Student: A helix tyrosine with hydrophobic neighbours marks this site on a PIN domain protein from Rickettsia, and the binder is a nanobody.

The target is: MIGIDTNILVRYLTEDDLVQSVKATELIKKYFGQENSIFINNIVICELVWVLEKGYKYSKEQIIMVLKEIFSTVEFSFENQQILWLSILEYETHKTDFLIF

The starting nanobody is: QVQLVESGGGLVQAGGSLRLSCAASGYSLIFKALGWFRQAPGKEREGVAAMRRIGGKTLYADSVKGRFTISRDKGKNTVYLQMDSLKPEDTATYYCAAQWYLTLEPGDAQWGQGTQVTVSS

Here is the predicted structure of the unmutated complex.
């Protein structure tokens, strides 16, 4: 099991830098099919939302889609899966910034 | 595991249209793109169109630009290939692919079983 930081996750998702995106993809690809093998902490998730919104100008709807897809990725594990899901739902239903409870 | 099911193939006259669909199940964010590839008998598999899962960036082979359009359902893992102005040279088995990279190069991907498209003159 490995932990990934925000930079790795951003490069993997956006592919905005070819060299770094390839490196991030090859790292994550090593864990394909291994449940809960890639740890993503709460700080990384919060930073991802900020980067997508401010740096890449994603809409709230696009960010929610990304969060739900991350949550549903079997290789990813989280600090508290139930709390993360509730936090995503709260973000979806209210006009507030993303916060993890 | 990812499972990809293609549909919509068939026999069509030159100049006609077909719409292929690919339903992906078990597909996760770990695969970043979905693509359409094709293989005629005795030839190598070649990329036709591909779309990044997030952001929607697309690639098309030069031979199909302006005739084929890749699209997807919002919030679903279903991708489509609208094929217009079909030519006999488009005759091939068409494969859906879940890909690690947005590319038209065949490679390390998860493949569907394929659907036959036959274009008669």
């Amino acid at each position: 099991m490995i932990g990934i930081d925000t930079n790795i996750l951003v490069r993997y998702l956006t592919e905005d830098d070819l060299v770094q995106s390839v490196k991030a993809t090859e790292l994550i690809k090593k864990y394909f099919g291994q449940e809960n093998s890639i740890f993503i902490n709460n700080i990384v998730i919060c930073e991802l939302v900020w980067v997508l919104e401010k740096g890449y100008k994603y809409s709230k709807e696009q960010i929610i889609m990304v969060l739900k897809e991350i949550f549903s990725t079997v290789e990813f594990s989280f600090e508290n899966q139930q709390i993360l899901w509730l936090s995503i739902l709260e973000y979806e239903t209210h006009k507030t910034d993303f916060l993890i409870f | 595991q990812v499972q990809l099911v293609e549909s919509g193939g068939g026999l069509v006259q030159a100049g006609g249209s077909l719409r292929l669909s690919c339903a992906a199940s078990g597909y996760s964010l770990i695969f970043k793109a979905l693509g359409w590839f094709r293989q005629a008998p005795g030839k190598e598999r070649e990329g036709v169109a591909a779309m990044r899962r997030i952001g929607g960036k697309t690639l098309y082979a030069d031979s199909v630009k302006g005739r084929f359009t890749i699209s997807r359902d919002k919030g679903k893992n279903t991708v489509y290939l609208q094929m217009d102005s079909l030519k006999p040279e488009d005759t091939a088995t068409y494969y859906c692919a879940a890909q690690w990279y947005l590319t038209l190069e065949p490679g390390d991907a998860q493949w569907g079983q394929g659907t036959q498209v036959t274009v008669s003159s």

How should I read the comparisons?

Tutor: Every structure and outcome here is a model's prediction, untested by experiment. Each mutant is built on the best design so far, the reference, and compared with it. Numbering runs sequentially along each chain, not by an antibody scheme.

Student: Will the target be bound less tightly after W100R, in CDR3?

Tutor: Yes, far less tightly, by prediction. The binder's Trp100 rests against target Thr25, Lys29 and Phe32, while the mutant has no reliable placement. Losing a broad ring and bringing a positive charge near that lysine may both hurt. The reference stands.

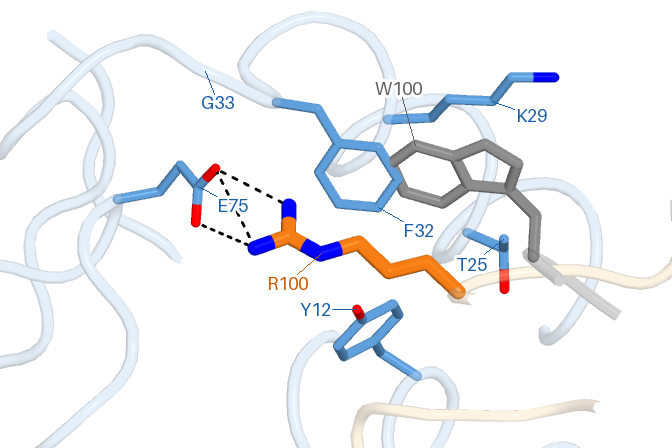
W100R near target Thr25, Lys29 and Phe32, with the old side chain gray, the new one orange and target residues blue. Only one of the repeated predictions is pictured each time, with dashes for its possible hydrogen bonds; some don't hold up in repeat predictions, and the text doesn't count them.

Student: Is binding impaired by L29I/I30L/R52L, spanning CDR1 and CDR2?

Tutor: Not at all; predicted binding is enhanced, and this becomes the reference. Binder Ile29 keeps target Leu13, Glu69 and Ile70 and adds Phe76. Binder Leu30 gives up target Phe32 but packs against Tyr12, Thr73 and Phe76. Binder Leu52 merely lies against target Glu15, where arginine made a salt bridge. A snugger hydrophobic fit is plausible, though no single swap can take the credit.

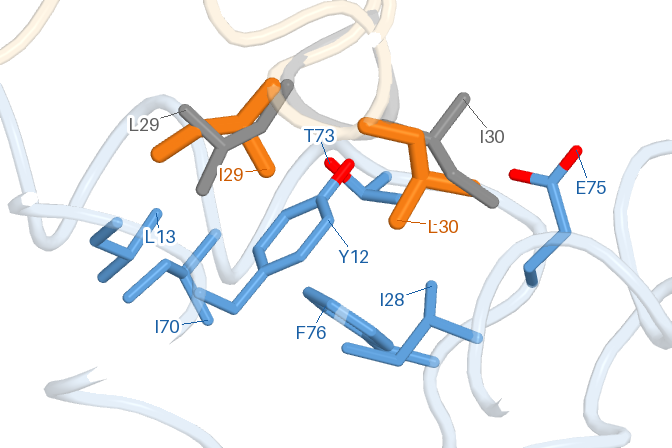
L29I/I30L among target Tyr12, Leu13, Ile70 and Phe76.

Student: Classify W100R on this reference: enhancing, neutral or detrimental?

Tutor: Strongly detrimental to predicted affinity, so it is dropped. The tryptophan now touches target Tyr12 as well as Thr25, Lys29 and Phe32, and with arginine the complex again has no dependable arrangement.

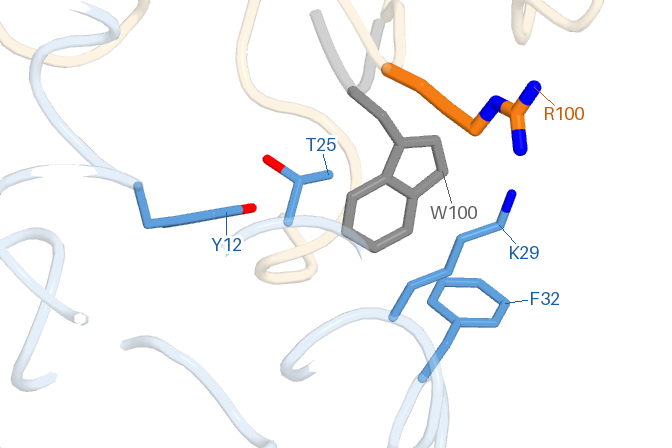
W100R beside target Tyr12, Thr25, Lys29 and Phe32.

Student: If G55R in CDR2 were adopted, would it be worth keeping?

Tutor: Not especially; computed binding barely changes, and glycine stays. Its backbone hydrogen bond to target Tyr58 gives way to arginine packing on that ring, while binder Ile54 shifts from Tyr58 toward target Gln62 and Met65. Gains and losses seem to cancel.

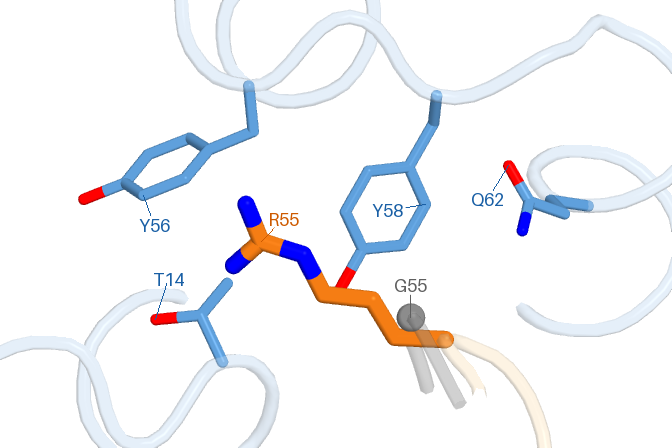
G55R near target Tyr56, Tyr58 and Gln62.

Student: Give me a call on W100R/Y101S: keep, cut or indifferent?

Tutor: Keep; predicted binding improves, giving a new reference. Binder Arg100 packs only on target Phe32, and Ser101 abandons the tyrosine's contacts with target Val22, Thr25 and Glu26. Elsewhere, binder Leu30 reaches Phe32 and framework Asn77 hydrogen-bonds to target Glu69. Arginine alone failed on the same reference, so the serine matters, perhaps by giving the loop room to settle.

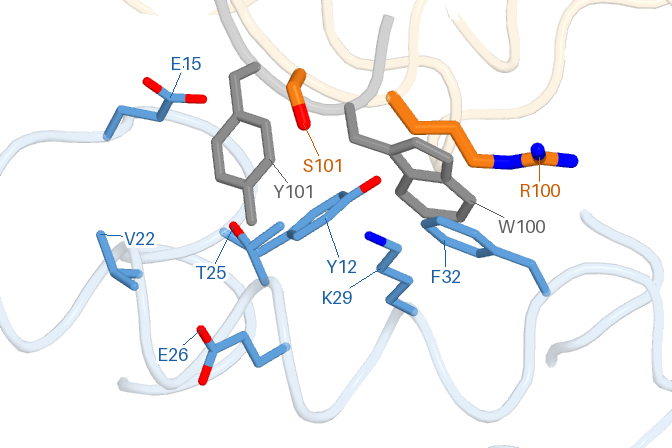
W100R/Y101S facing target Val22, Thr25, Glu26, Lys29 and Phe32.

Student: Is this binder improved by L30E, in CDR1?

Tutor: It appears not; predicted binding worsens sharply, and no convincing complex emerges. Binder Leu30 nestles among target Tyr12, Ile28, Phe32 and Phe76, next to Glu75. A carboxylate there would probably lose its water and face a like charge. Leucine stays.

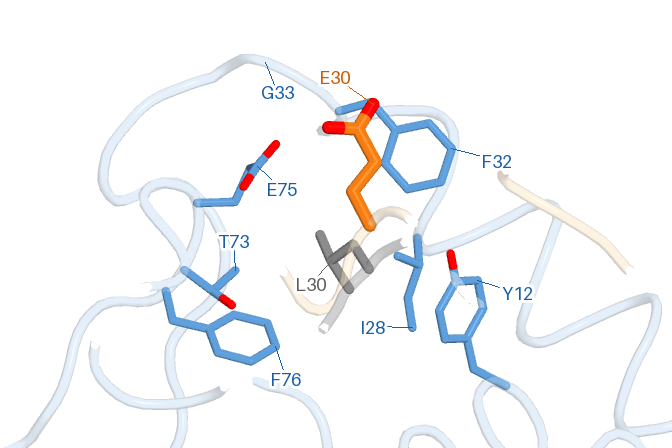
L30E laid onto the earlier design's pose, among target Tyr12, Phe32, Glu75 and Phe76.

Student: Will the target be bound less tightly after Y27L, also in CDR1?

Tutor: No, more tightly in the model, and the swap joins the reference. The tyrosine only grazes target Glu69 and Ser72, and the leucine grazes Glu69. The contacts don't explain the gain.

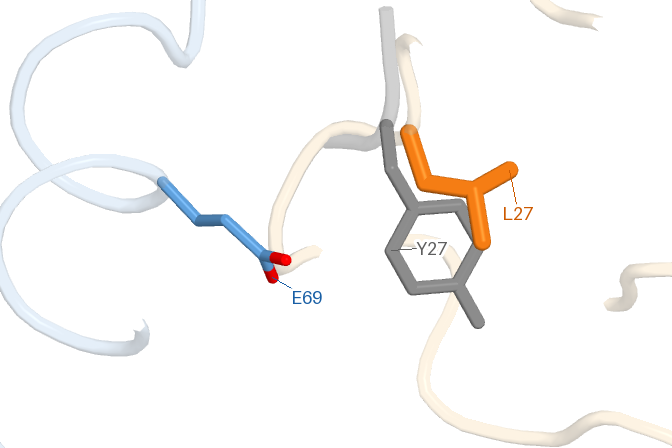
Y27L beside target Glu69.

Student: Is binding impaired by going back with R100W?

Tutor: Yes, predicted binding is badly impaired, so arginine stays. Tryptophan keeps target Phe32 and regains Lys29, but the backbone hydrogen bond that binder Arg100 now makes to target Tyr12 goes, as does the one from binder Ile29 to target Thr73. The preferred residue here apparently depends on its surroundings.

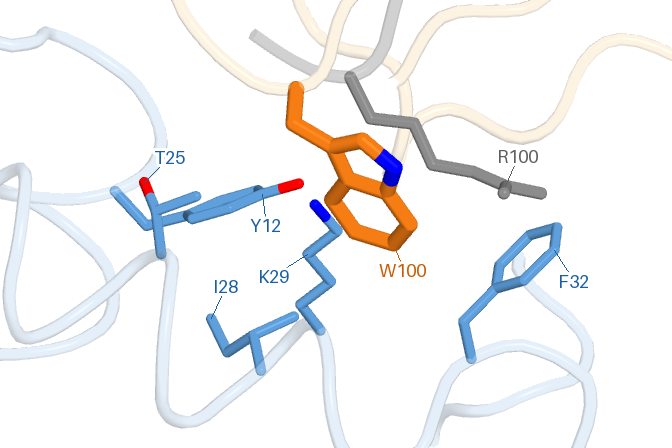
R100W near target Tyr12, Lys29 and Phe32.

Student: How would you classify I29A, in CDR1?

Tutor: Neutral for predicted affinity, and the reference is unchanged. Alanine loses target Leu13 and Phe76 but holds Glu69, Ile70 and the backbone hydrogen bond to Thr73. The backbone's placement may count for more than side-chain bulk.

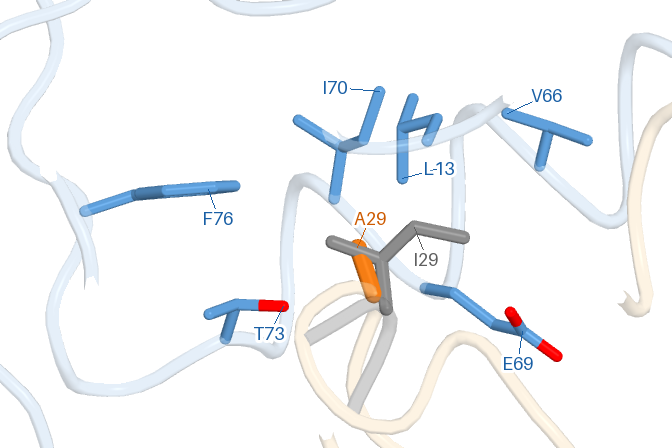
I29A near target Leu13, Ile70, Thr73 and Phe76.

Student: Would R53P/I54Q, in CDR2, be worth keeping?

Tutor: No, computed binding declines steeply, with no trustworthy placement left. In the reference, binder Arg53 forms a salt bridge with target Glu69, and binder Ile54 lies against target Leu13 and Val66. Proline removes the charge and constrains the backbone, while glutamine brings a polar group to a greasy patch. Either could be responsible.

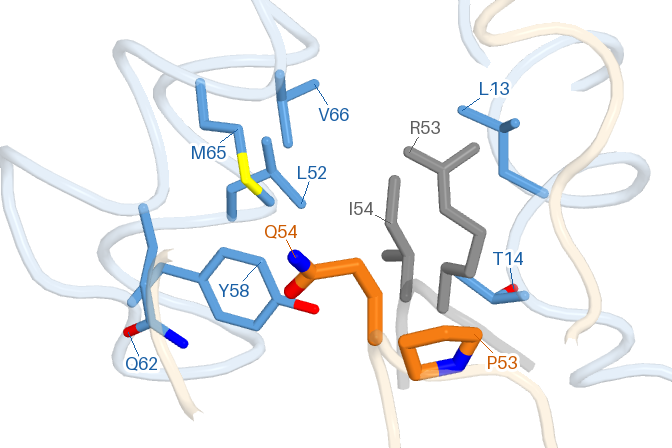
R53P/I54Q laid onto the earlier design's pose, near target Leu13, Tyr58 and Val66.

Student: What's your call on I54Y?

Tutor: Indifferent; predicted binding is flat, so isoleucine stays. Tyrosine preserves the packing on target Leu13 and Val66 and adds Tyr58. This spot seems to accommodate a ring without rewarding it.

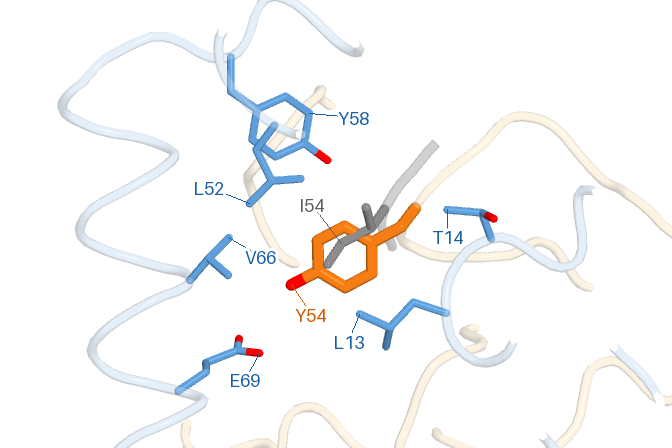
I54Y beside target Leu13, Tyr58 and Val66.

Student: Is the present reference improved by G55R?

Tutor: It appears so; modelled binding improves, and this is the new reference. Where glycine bonded to target Tyr58, arginine hydrogen-bonds to the backbone of target Thr14 and Glu15 and packs against Thr14, Asp16 and Tyr56. Binder Ile54 leaves target Leu13 and Val66 and takes over the bond to Tyr58. An acidic loop suits arginine, and the swaps kept since its earlier neutral showing may let it reach there.

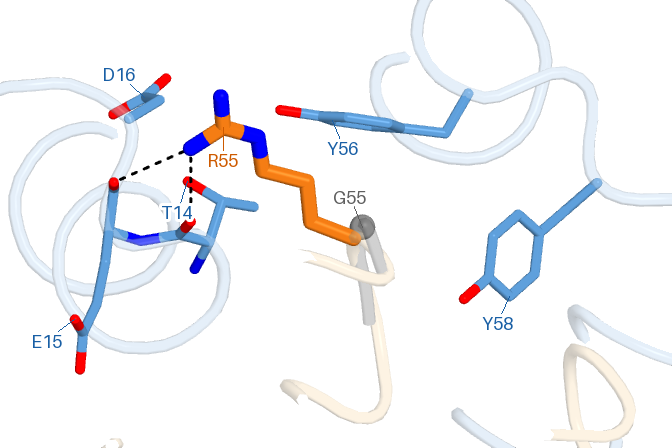
G55R with target Thr14, Glu15, Asp16, Tyr56 and Tyr58.

Student: Will the target be bound less tightly after R100G?

Tutor: Yes, less tightly, as modelled, so it is set aside. Glycine loses the packing on target Phe32 and the backbone bond to Tyr12, only brushing the surface. Binder Ile29 also slips from target Ile70 and Thr73, suggesting that the arginine helps seat CDR1.

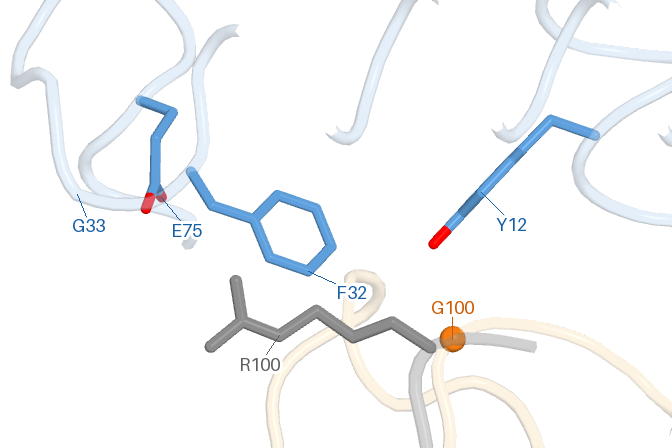
R100G near target Tyr12, Phe32 and Glu75.

Student: Is binding impaired by I29V?

Tutor: No, it's predicted to be preserved, and isoleucine remains. Valine keeps the same packing on target Leu13, Glu69, Ile70 and Phe76, plus the backbone bond to Thr73. That fits the tolerance for alanine.

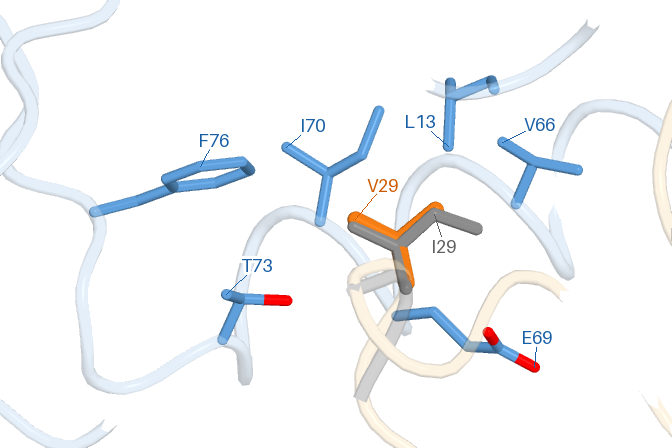
I29V among target Leu13, Glu69, Ile70 and Phe76.

Student: Is S101H, in CDR3, enhancing, neutral or detrimental?

Tutor: Severely detrimental to computed affinity, so serine stays. Serine hardly touches target Thr25, and histidine hardly touches Thr25 and Glu15. Yet binder Arg55 loses its bond to Glu15 and its packing on target Asp16. As with tyrosine, a ring beside binder Arg100 may disturb the fit, though the local contacts don't show how.

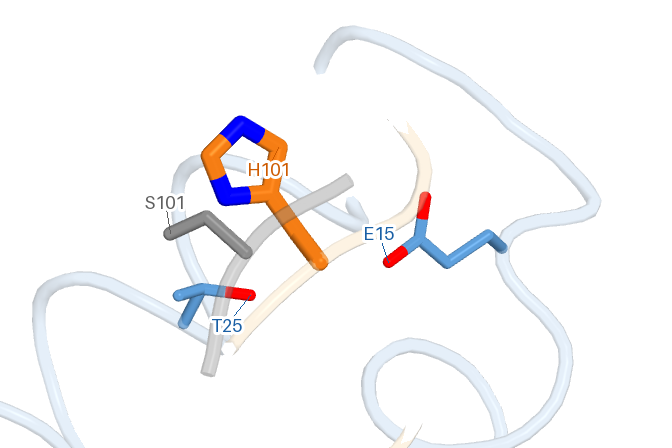
S101H near target Glu15 and Thr25.

Student: If L52S/R55G/R100Y were adopted, would they be worth keeping?

Tutor: No, predicted binding falls a long way. Binder Ser52 loses leucine's packing on target Thr14 and Glu15. Binder Gly55 trades arginine's hold on that loop for a backbone bond to target Tyr58. Binder Tyr100 keeps target Phe32 but loses the bond to Tyr12. The blame can't be apportioned.

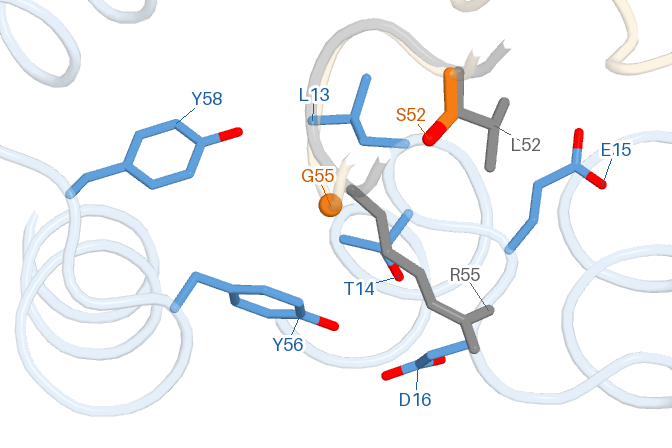
L52S/R55G near target Thr14, Glu15, Asp16 and Tyr58.

Student: Keep, cut or indifferent on I29F/K32N/L102G, in CDR1 and CDR3?

Tutor: Cut; modelled binding worsens. Binder Phe29 reaches further, to target Leu9 and Tyr12, but binder Leu30 loses its packing on target Tyr12 and Phe76. Binder Asn32 replaces lysine's salt bridge to target Glu15 with a hydrogen bond and lets go of Thr25. Binder Gly102 gains a backbone bond to Glu15. Crowding or the lost charge could explain it, but neither is isolated.

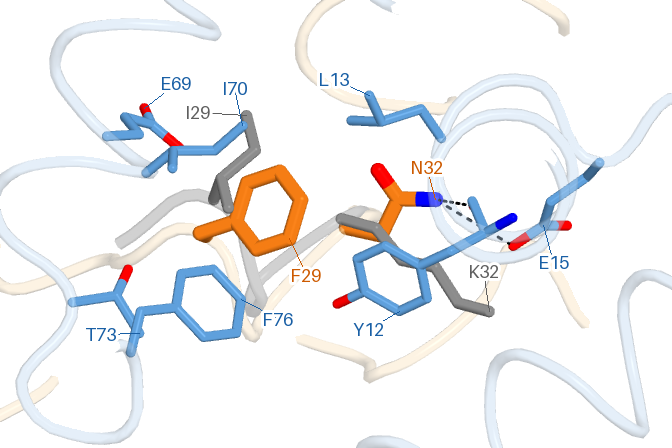
I29F/K32N near target Tyr12, Leu13, Glu15 and Phe76.

Student: Is this binder improved by R100T?

Tutor: It appears not; predicted binding is much worse, and arginine stays. Threonine still touches target Phe32, but the backbone bond to Tyr12 disappears, along with binder Ile29's bond to target Thr73. Touching Phe32 seems insufficient; arginine may also hold the loops in position.

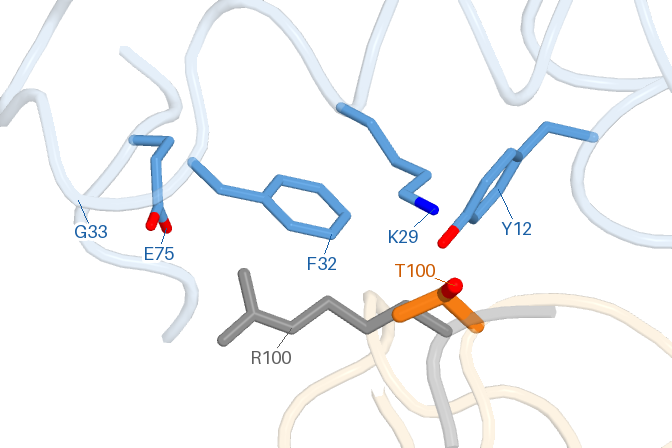
R100T near target Tyr12, Lys29 and Phe32.

Student: Will the target be bound less tightly after S28T, in CDR1?

Tutor: Yes, the prediction is far less tightly, so serine stays. It sits against target Thr73, whereas threonine only skims Glu69, Ser72 and Thr73. Binder Ile29's backbone bond moves from Thr73 to Glu69, and binder Arg55 loses its bond to target Thr14. One extra methyl may be enough to shift the loop.

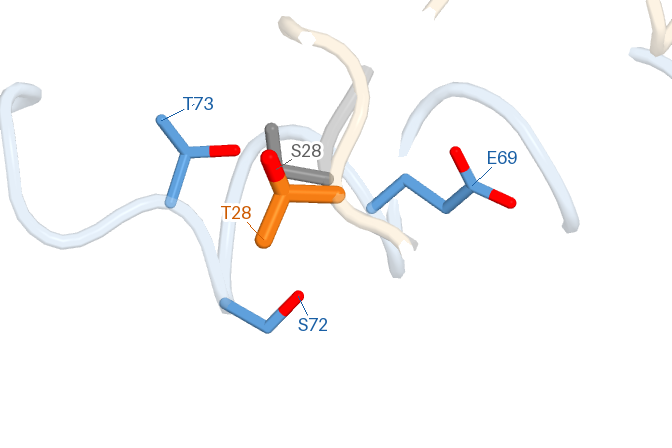
S28T beside target Glu69, Ser72 and Thr73.

Student: Which design comes out best overall?

Tutor: The one carrying Y27L/L29I/I30L/R52L/G55R/W100R/Y101S, with a confidently modelled interface and far better predicted binding than the start.

Its sequence is: QVQLVESGGGLVQAGGSLRLSCAASGLSILFKALGWFRQAPGKEREGVAAMLRIRGKTLYADSVKGRFTISRDKGKNTVYLQMDSLKPEDTATYYCAAQRSLTLEPGDAQWGQGTQVTVSS

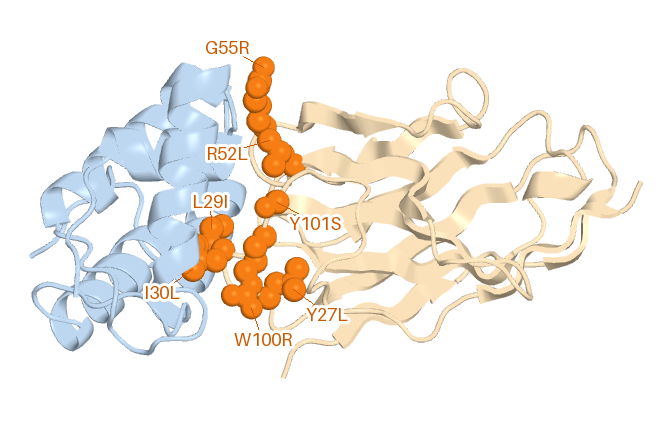
The whole final complex, with the target pale blue, the binder pale orange and side chains that differ from the start as orange spheres.

Student: So what does this target want from a binder?

Tutor: The predictions favor a hydrophobic CDR1 core with positive charges around it. Binder Leu30 sits among target Tyr12, Phe32 and Phe76, while binder position 29 accepts alanine, valine or isoleucine, its backbone bonded to target Thr73. Binder Lys32 and Arg53 pair with target Glu15 and Glu69, though neither is tested alone, and binder Arg55 grips the backbone of target Thr14 and Glu15. Binder position 54 takes isoleucine or tyrosine, and leucine is favored over tyrosine at 27. In CDR3, the model prefers Arg100 against target Phe32, provided the small Ser101 accompanies it.

On the binder, the predictions argue against an acid at 30, threonine at 28, a ring at 101 beside Arg100, and replacing that arginine once the pair is in place. They also favor revisiting a swap when the rest of the binder changes, since the same side chain can fare very differently.